Mutational analysis of a minibinder designed against a plasmid maintenance system killer protein

The starting design was an 88-residue minibinder that set three helices against a largely helical surface of its target, the plasmid maintenance system killer protein from Coriobacteriaceae. All structures and effects on binding were computed, not measured.

Target sequence: MEILYANGRVKKICTSEKAAHKLFGGDDWLVKALHAKIQALDAAVSLRDILLQPSFHLHPLKNKGRSKLKGYYAIDVKGRSNAWRITLQPLDDNQEPFACTNIDEIAGVVRVVQIEQVSKHYG

Starting design: NDEDEGVSNAEFYRRHIQKAKDLVAKEMLKALKKAKTPKEKEQAKEDVQKKLVKKFSGRMALVFFLAAENFLEYSEEQIAEYLRERAQ

A model of the two together, with the target as the first chain:
């Protein structure tokens, strides 16, 4: 599916081994984990393909009193016990956010995602 | 492989992922049958991932990385069932 990036830094992290290596403090295994996930996102027909793969652990971001996280999701870079996450926003065919935020209802028609960040999450 | 020359990363993944999953499942099942404890079984799956990822390079290593990630949470029985369903 089509991948958009929130900014040039996020794009470099997701597409460049050097940039990812710097982010992960020299952990080449995390670099491979990230870029393997990006490759699979790129190859997926829709977000449903990712939802159905347990290794991604696609889940909504918790709204900690801030509505701007509504409609944002995370996938694991390496695994549930590892703190690194890819934050993404599903977009419709007009590159607009969905009104419905129930991933089970929309995943099969999500063909565009925007990656917002790659960051450590502790909760 | 000359057939993969000029192929996008997405198409490369689509071409190779299913065969990589089948190979990983076979190798993991062999290693799991030799392991005795739950800890050894988890380590055996991780060791197969490391072995296969290191055996390949570039974007094929990424294919094997993800193929193995799909099975790290599978039990020996679940991997065996995957292989039985694939043989259909």
């Amino acid at each position: 599916m089509e991948i958009l990036y929130a900014n040039g830094r996020v794009k470099k992290i997701c597409t460049s081994e050097k940039a990812a290596h710097k982010l992960f403090g020299g952990d080449d295994w995390l670099v491979k984990a990230l870029h393997a996930k990006i490759q699979a996102l790129d190859a997926a027909v829709s977000l449903r393909d990712i939802l159905l793969q347990p290794s991604f652990h696609l889940h909504p971001l918790k709204n900690k009193g801030r509505s701007k996280l509504k409609g944002y999701y995370a996938i694991d870079v390496k695994g549930r016990s590892n703190a690194w996450r890819i934050t993404l926003q599903p977009l419709d065919d007009n590159q607009e956010p969905f009104a419905c935020t129930n991933i089970d209802e929309i995943a099969g028609v999500v063909r565009v995602v925007q990656i917002e960040q790659v960051s450590k999450h502790y909760g | 492989n000359d057939e993969d020359e000029g192929v996008s990363n997405a198409e490369f993944y689509r071409r190779h992922i299913q065969k990589a999953k089948d190979l990983v499942a076979k190798e993991m099942l062999k290693a799991l049958k030799k392991a005795k404890t739950p800890k050894e079984k988890e380590q055996a799956k991780e060791d197969v991932q490391k072995k296969l990822v290191k055996k390949f390079s570039g974007r094929m290593a990424l294919v094997f990385f993800l193929a193995a990630e799909n099975f790290l949470e599978y039990s020996e029985e679940q991997i065996a069932e995957y292989l039985r369903e694939r043989a259909q």

On binder helix 1, A10 lay against target D42 and A43, Y13 covered target Q39, A40 and A43, and R14 hydrogen-bonded to the backbone of target A43. On helix 2, Q49, K50 and V53 gathered around target W29. Helix 3 laid L62, F65 and L66 along the target helix bearing K32, A36 and K37. Farther along it, E69 formed a salt bridge with target K78, and N70 a hydrogen bond with target S55. Each round mutated the parent sequence, meaning the best design so far, and was judged against it.

In round 1, E69Q was predicted to weaken binding greatly. The glutamine touched target S55 and hydrogen-bonded to the backbone of target K78, but the salt bridge with that lysine was gone. Since glutamate and glutamine are similar in size, the negative charge was probably what mattered.

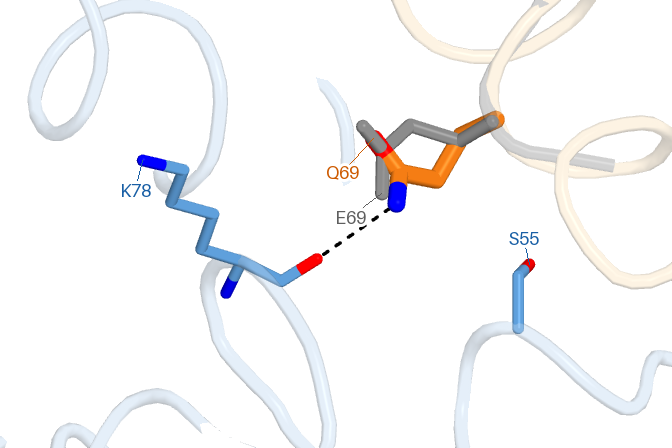
E69Q near target S55 and K78, with the old side chain in gray, the new one in orange and target residues in blue. These views use one predicted model apiece and draw its polar contacts as dashes; a bond that most other predictions lack is treated as absent in the text.

Round 2 tested L66A, which was predicted to be harmless. The leucine had rested against target K37 and F56, whereas alanine only grazed target A36, and binder N70 lost its hydrogen bond to target S55. These contacts appeared dispensable, but with no gain the parent sequence was retained.

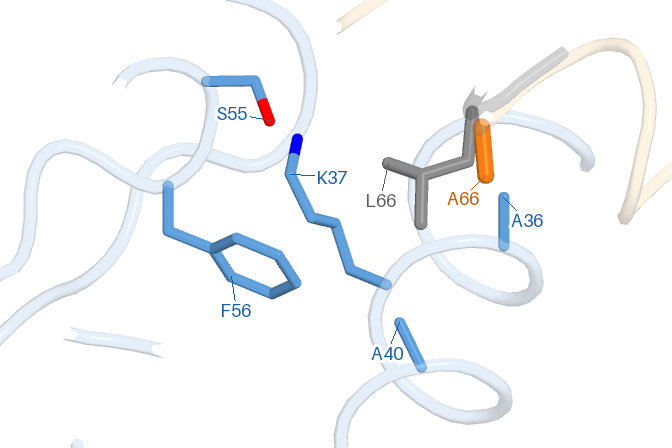
L66A with target A36, K37, A40, S55 and F56.

The calculation strongly disfavored R59Q/L62D in round 3. Binder L62 had nestled against target K32, H35 and A36, while R59 had only brushed target Q39. The variant could not be placed reliably on the target. Burying a carboxylate where leucine had sat was a plausible cause, although the two mutations were not separated.

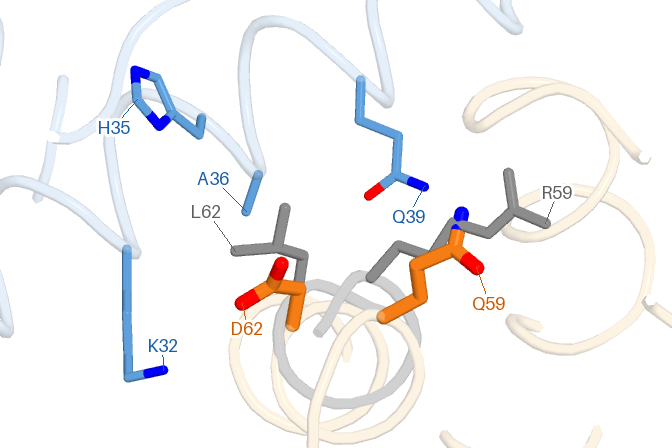
R59Q/L62D with target K32, H35, A36 and Q39.

Round 4 combined Y13N/L66W and was predicted to be very harmful. No dependable binding geometry emerged. The pair removed the aromatic ring covering target Q39, A40 and A43 and added a bulky one near target K37 and F56, so lost packing, crowding or both could have been responsible.

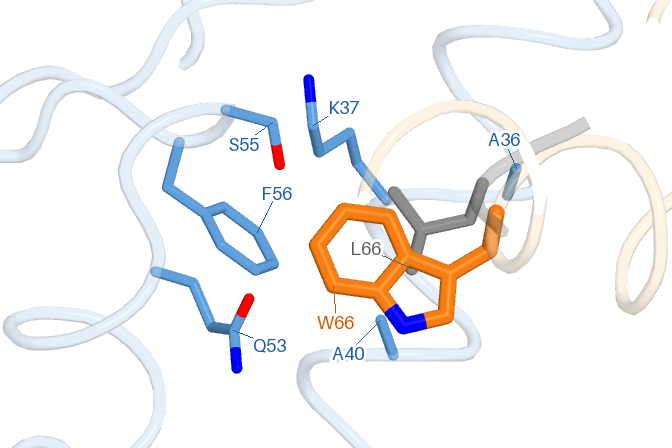
L66W, from the Y13N/L66W pair, with target residues including K37, S55 and F56.

L62S, in round 5, was strongly disfavored by the calculation. Serine touched target A36 and Q39 but no longer reached K32 or H35. Binder A10 also lost contact with target D42, and Y13 with target Q39 and A40. A new salt bridge from binder E69 to target K37 did not compensate, suggesting that the leucine's nonpolar bulk helped seat helix 1 as well as its own helix.

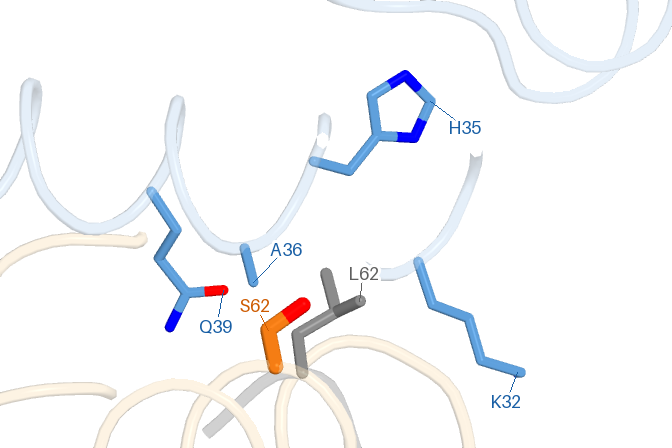
L62S beside target K32, H35, A36 and Q39.

In round 6, Y13R/E69K was predicted to weaken binding severely. The modelled complex was too uncertain to assign new contacts. Lysine put a positive charge where glutamate had paired with target K78, and arginine replaced the ring lying over target A40 and A43. Either mutation could account for the loss.

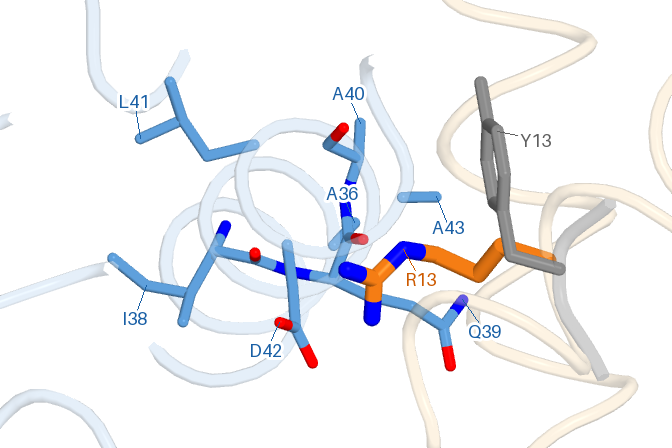
Y13R, with the variant overlaid on the earlier design's pose, near target residues including Q39, A40 and A43.

Round 7 introduced R14N on helix 1, and the calculation disfavored it heavily. Arginine had both leaned on target A43 and hydrogen-bonded to its backbone. Asparagine made only glancing contact there, presumably because it was too short to span the gap.

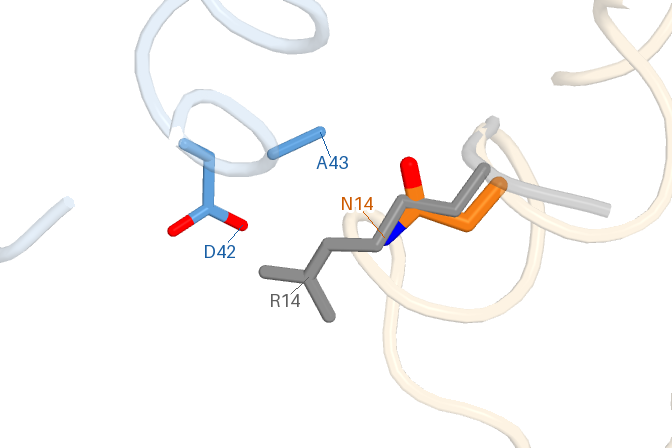
R14N beside target D42 and A43.

R14K followed in round 8 and was predicted to be very harmful. Lysine preserved the charge and the contact with target A43, but not the backbone hydrogen bond, and the bond from binder N70 to target S55 also disappeared. Positive charge alone thus seemed insufficient in this parent sequence, where arginine's longer reach may have counted.

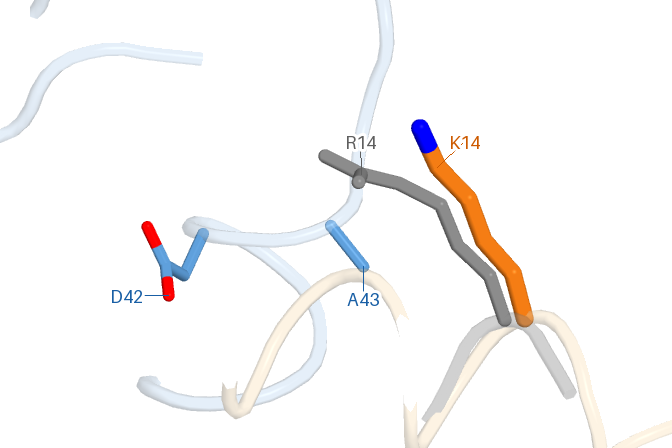
R14K beside target D42 and A43.

In round 9, K50R/N70D was predicted to strengthen binding. Both positions kept their partners, with R50 lying against target W29 and D70 hydrogen-bonding to target S55. A flat guanidinium group can stack well on tryptophan, and a carboxylate is a strong acceptor for a serine hydroxyl, but the unchanged contacts did not show which mutation helped. The double mutant became the parent sequence.

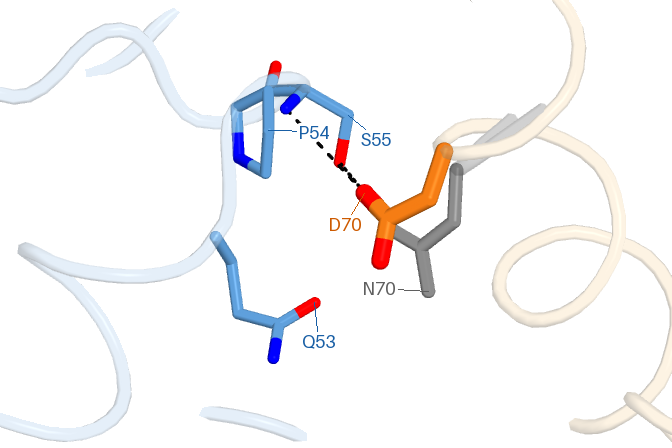
N70D, from the K50R/N70D pair, with target Q53, P54 and S55.

Round 10 tested I17G, which was favored by the calculation. Neither residue at this helix 1 position made lasting contact with the target. However, binder N9 now met target Q39 and A43 and hydrogen-bonded to target D42, while binder A10 lost its contact with D42 and binder R14 its bond to the A43 backbone. Removing the side chain may have let helix 1 settle differently, with N9 taking over from R14 as an anchor. I17G was carried forward alongside K50R/N70D.

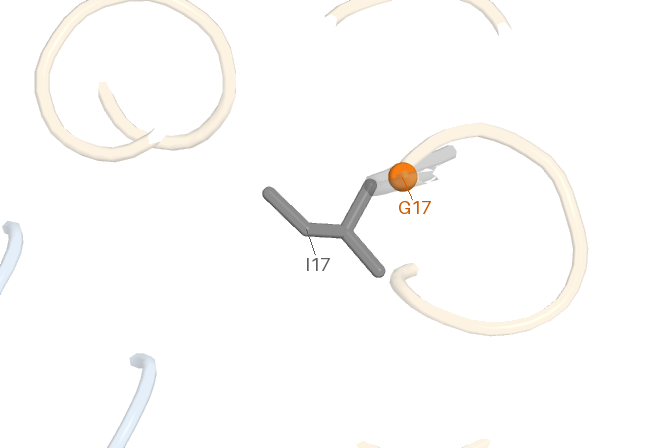
I17G, with no target residue close enough to be drawn.

For N9Y/Y13S in round 11, a large loss of binding was predicted. The variant had no well-defined position on the target. It removed both the amide that bonded to target D42 and the ring over target Q39, A40 and A43, and their separate contributions could not be resolved.

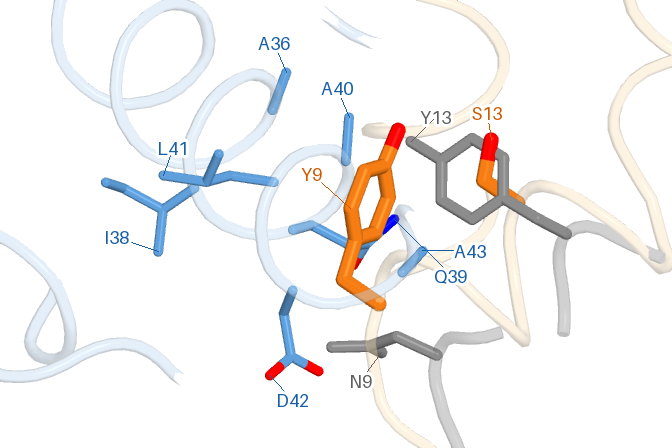
N9Y/Y13S, overlaid on the earlier design's pose, near target residues including Q39, A40, D42 and A43.

Round 12 examined L66W alone, and it was predicted to be very harmful. Leucine had fitted against target K37 and F56, but tryptophan yielded no trustworthy complex. Given that alanine had been tolerated in an earlier parent sequence, the likely problem was too much bulk for the available space.

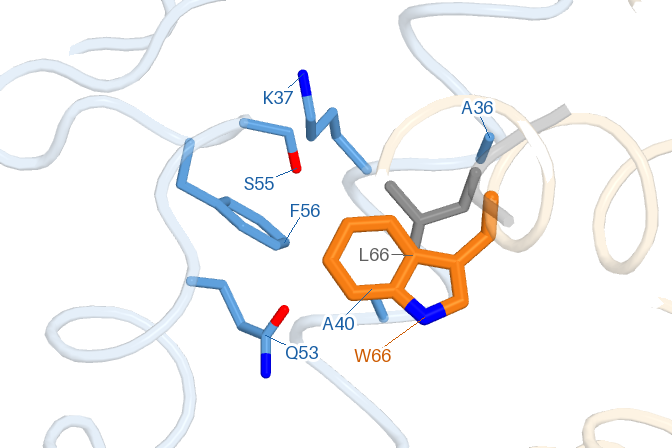
L66W with target A36, K37, A40, Q53, S55 and F56.

In round 13, V63I/L72Y left predicted binding essentially unchanged. Isoleucine, like valine, only skimmed target Q39. Leucine at binder position 72 had scarcely reached target K78, whereas tyrosine lay against target R80, which also gained a salt bridge with binder E46. These added contacts brought no evident benefit, and neither mutation was kept.

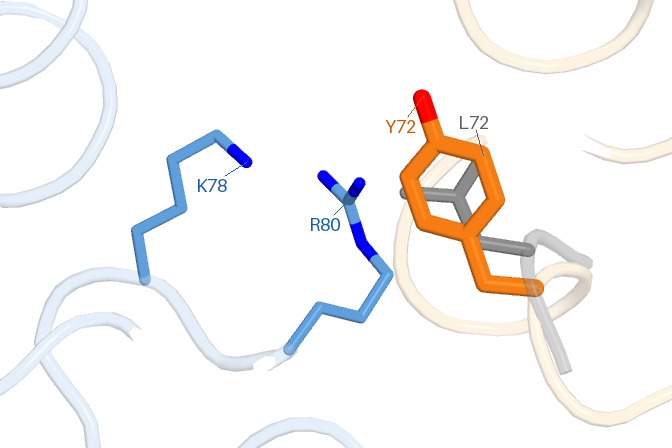
L72Y, from the V63I/L72Y pair, with target K78 and R80.

The calculation disfavored L62A in round 14. Leucine had contacted target K32, H35, A36 and Q39, of which alanine retained only A36. Binder V53 and F65 also lost contact with target K32, and F65 with target K78, although binder E69 gained a salt bridge with target K37. As with serine, a small side chain seemed unable to fill this central site.

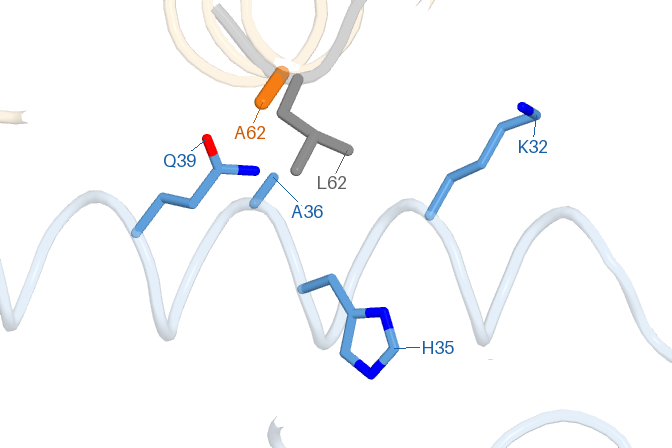
L62A beside target K32, H35, A36 and Q39.

Round 15 paired N9S/R50K and was predicted to weaken binding sharply. The mutations shortened the side chain bonded to target D42 and restored the original lysine beside target W29. No reliable arrangement of the complex was obtained, and this round alone could not assign the loss to either.

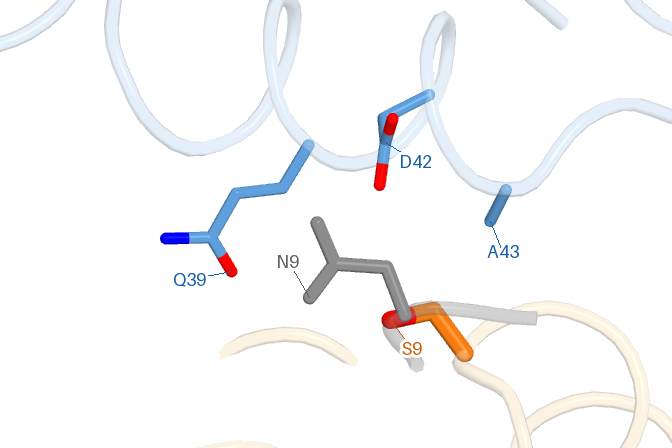
N9S, from the N9S/R50K pair, with target Q39, D42 and A43.

V53L, in round 16, was strongly disfavored by the calculation. The binder's valine had sat on helix 2 against target W29 and K32, and with leucine the placement of the binder became uncertain. Both residues are hydrophobic, so the result pointed to a tight site suited to the shorter, beta-branched side chain.

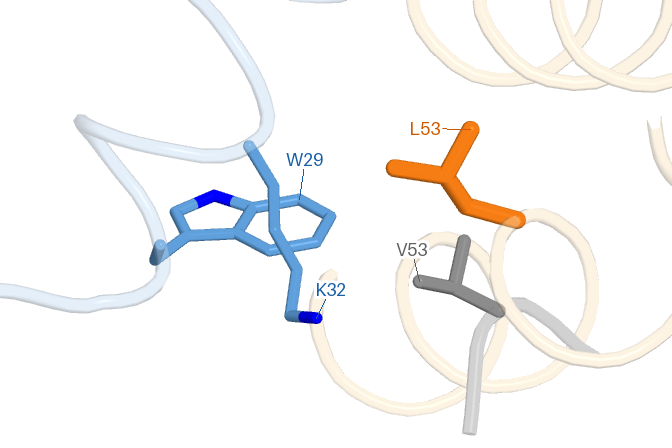
V53L beside target W29 and K32.

Round 17 tested N9S alone, which was predicted to be very harmful. Asparagine had lain against target Q39, D42 and A43, but serine only grazed Q39 and D42 and made no hydrogen bond to the aspartate, probably for lack of reach. This mutation was therefore sufficient for a loss like that in round 15, leaving the effect of R50K unknown.

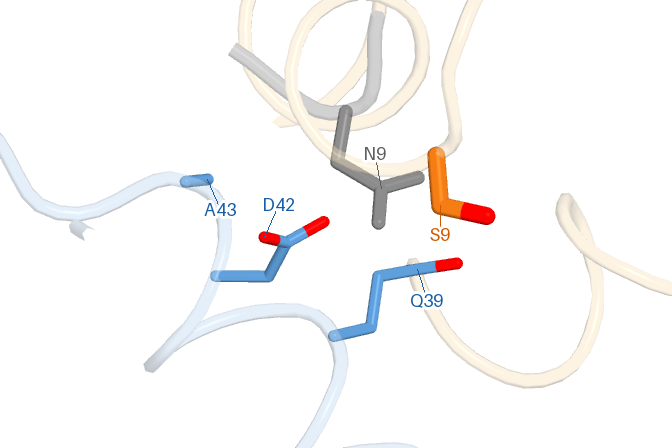
N9S beside target Q39, D42 and A43.

In round 18, the calculation heavily disfavored Y13L. Leucine kept the contact with target A43 but not those with target Q39 and A40, and a backbone hydrogen bond between binder R59 and target Q39 was lost. Hydrophobicity alone apparently could not replace the broad ring of tyrosine over the target's small alanines.

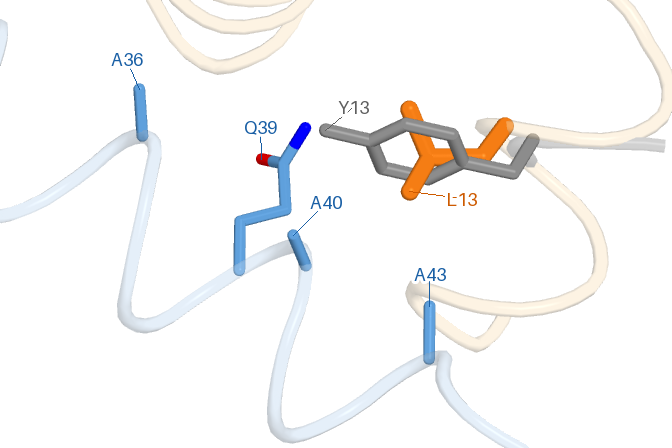
Y13L with target A36, Q39, A40 and A43.

Round 19 introduced L66I, which was predicted to be harmless. Isoleucine stayed against target K37 and exchanged the contact with target F56 for contacts with target A36 and A40. This was consistent with a site that accepted small or medium aliphatic residues. The mutation offered no gain and was not adopted.

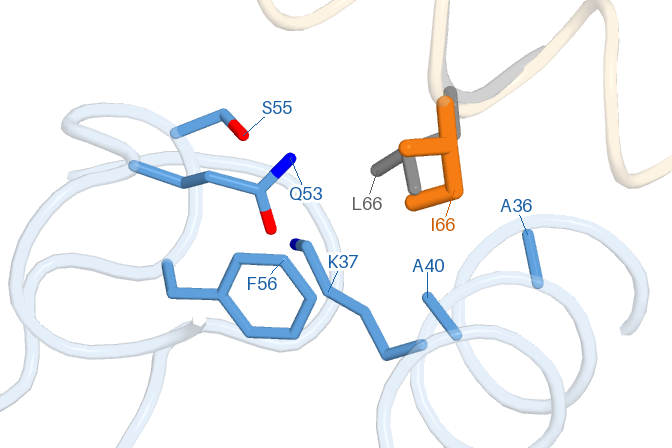
L66I with target A36, K37, A40, Q53, S55 and F56.

The best design overall was the round 10 variant, which carried I17G/K50R/D70 in place of the starting isoleucine, lysine and asparagine, that is, the mutations I17G/K50R/N70D. Its interface was modelled with confidence, and it was predicted to bind better than the starting design.

Final design: NDEDEGVSNAEFYRRHGQKAKDLVAKEMLKALKKAKTPKEKEQAKEDVQRKLVKKFSGRMALVFFLAAEDFLEYSEEQIAEYLRERAQ

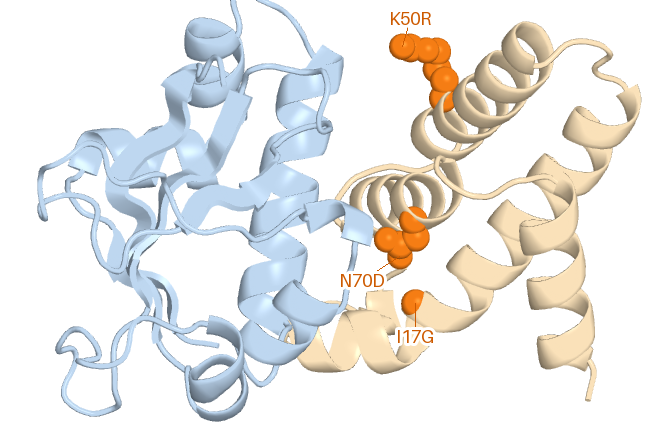
The final complex, with the target in pale blue, the binder in pale orange and the side chains that differ from the start as orange spheres.

Taken together, the predictions favored a binder with a closely fitted nonpolar center and specific polar contacts at either end. In the center, they favored binder L62 against target K32, H35, A36 and Q39, a compact V53 against target W29 and K32, and an aromatic Y13 over target Q39, A40 and A43. Binder F65 also lay at the heart of the interface but was never varied. At the ends, they favored N9 hydrogen-bonding to target D42 and a negatively charged E69 facing target K78. Binder R50 on target W29 and D70 bonding to target Q53 and S55 were supported only as a pair, and G17 appeared to help indirectly.

The predictions argued against small residues at binder position 62, leucine at 13 or 53, serine at 9, and loss of the negative charge at 69. Arginine was preferred at 14, although this was tested only before I17G. Position 66 accepted alanine, leucine or isoleucine, but tryptophan there was strongly disfavored.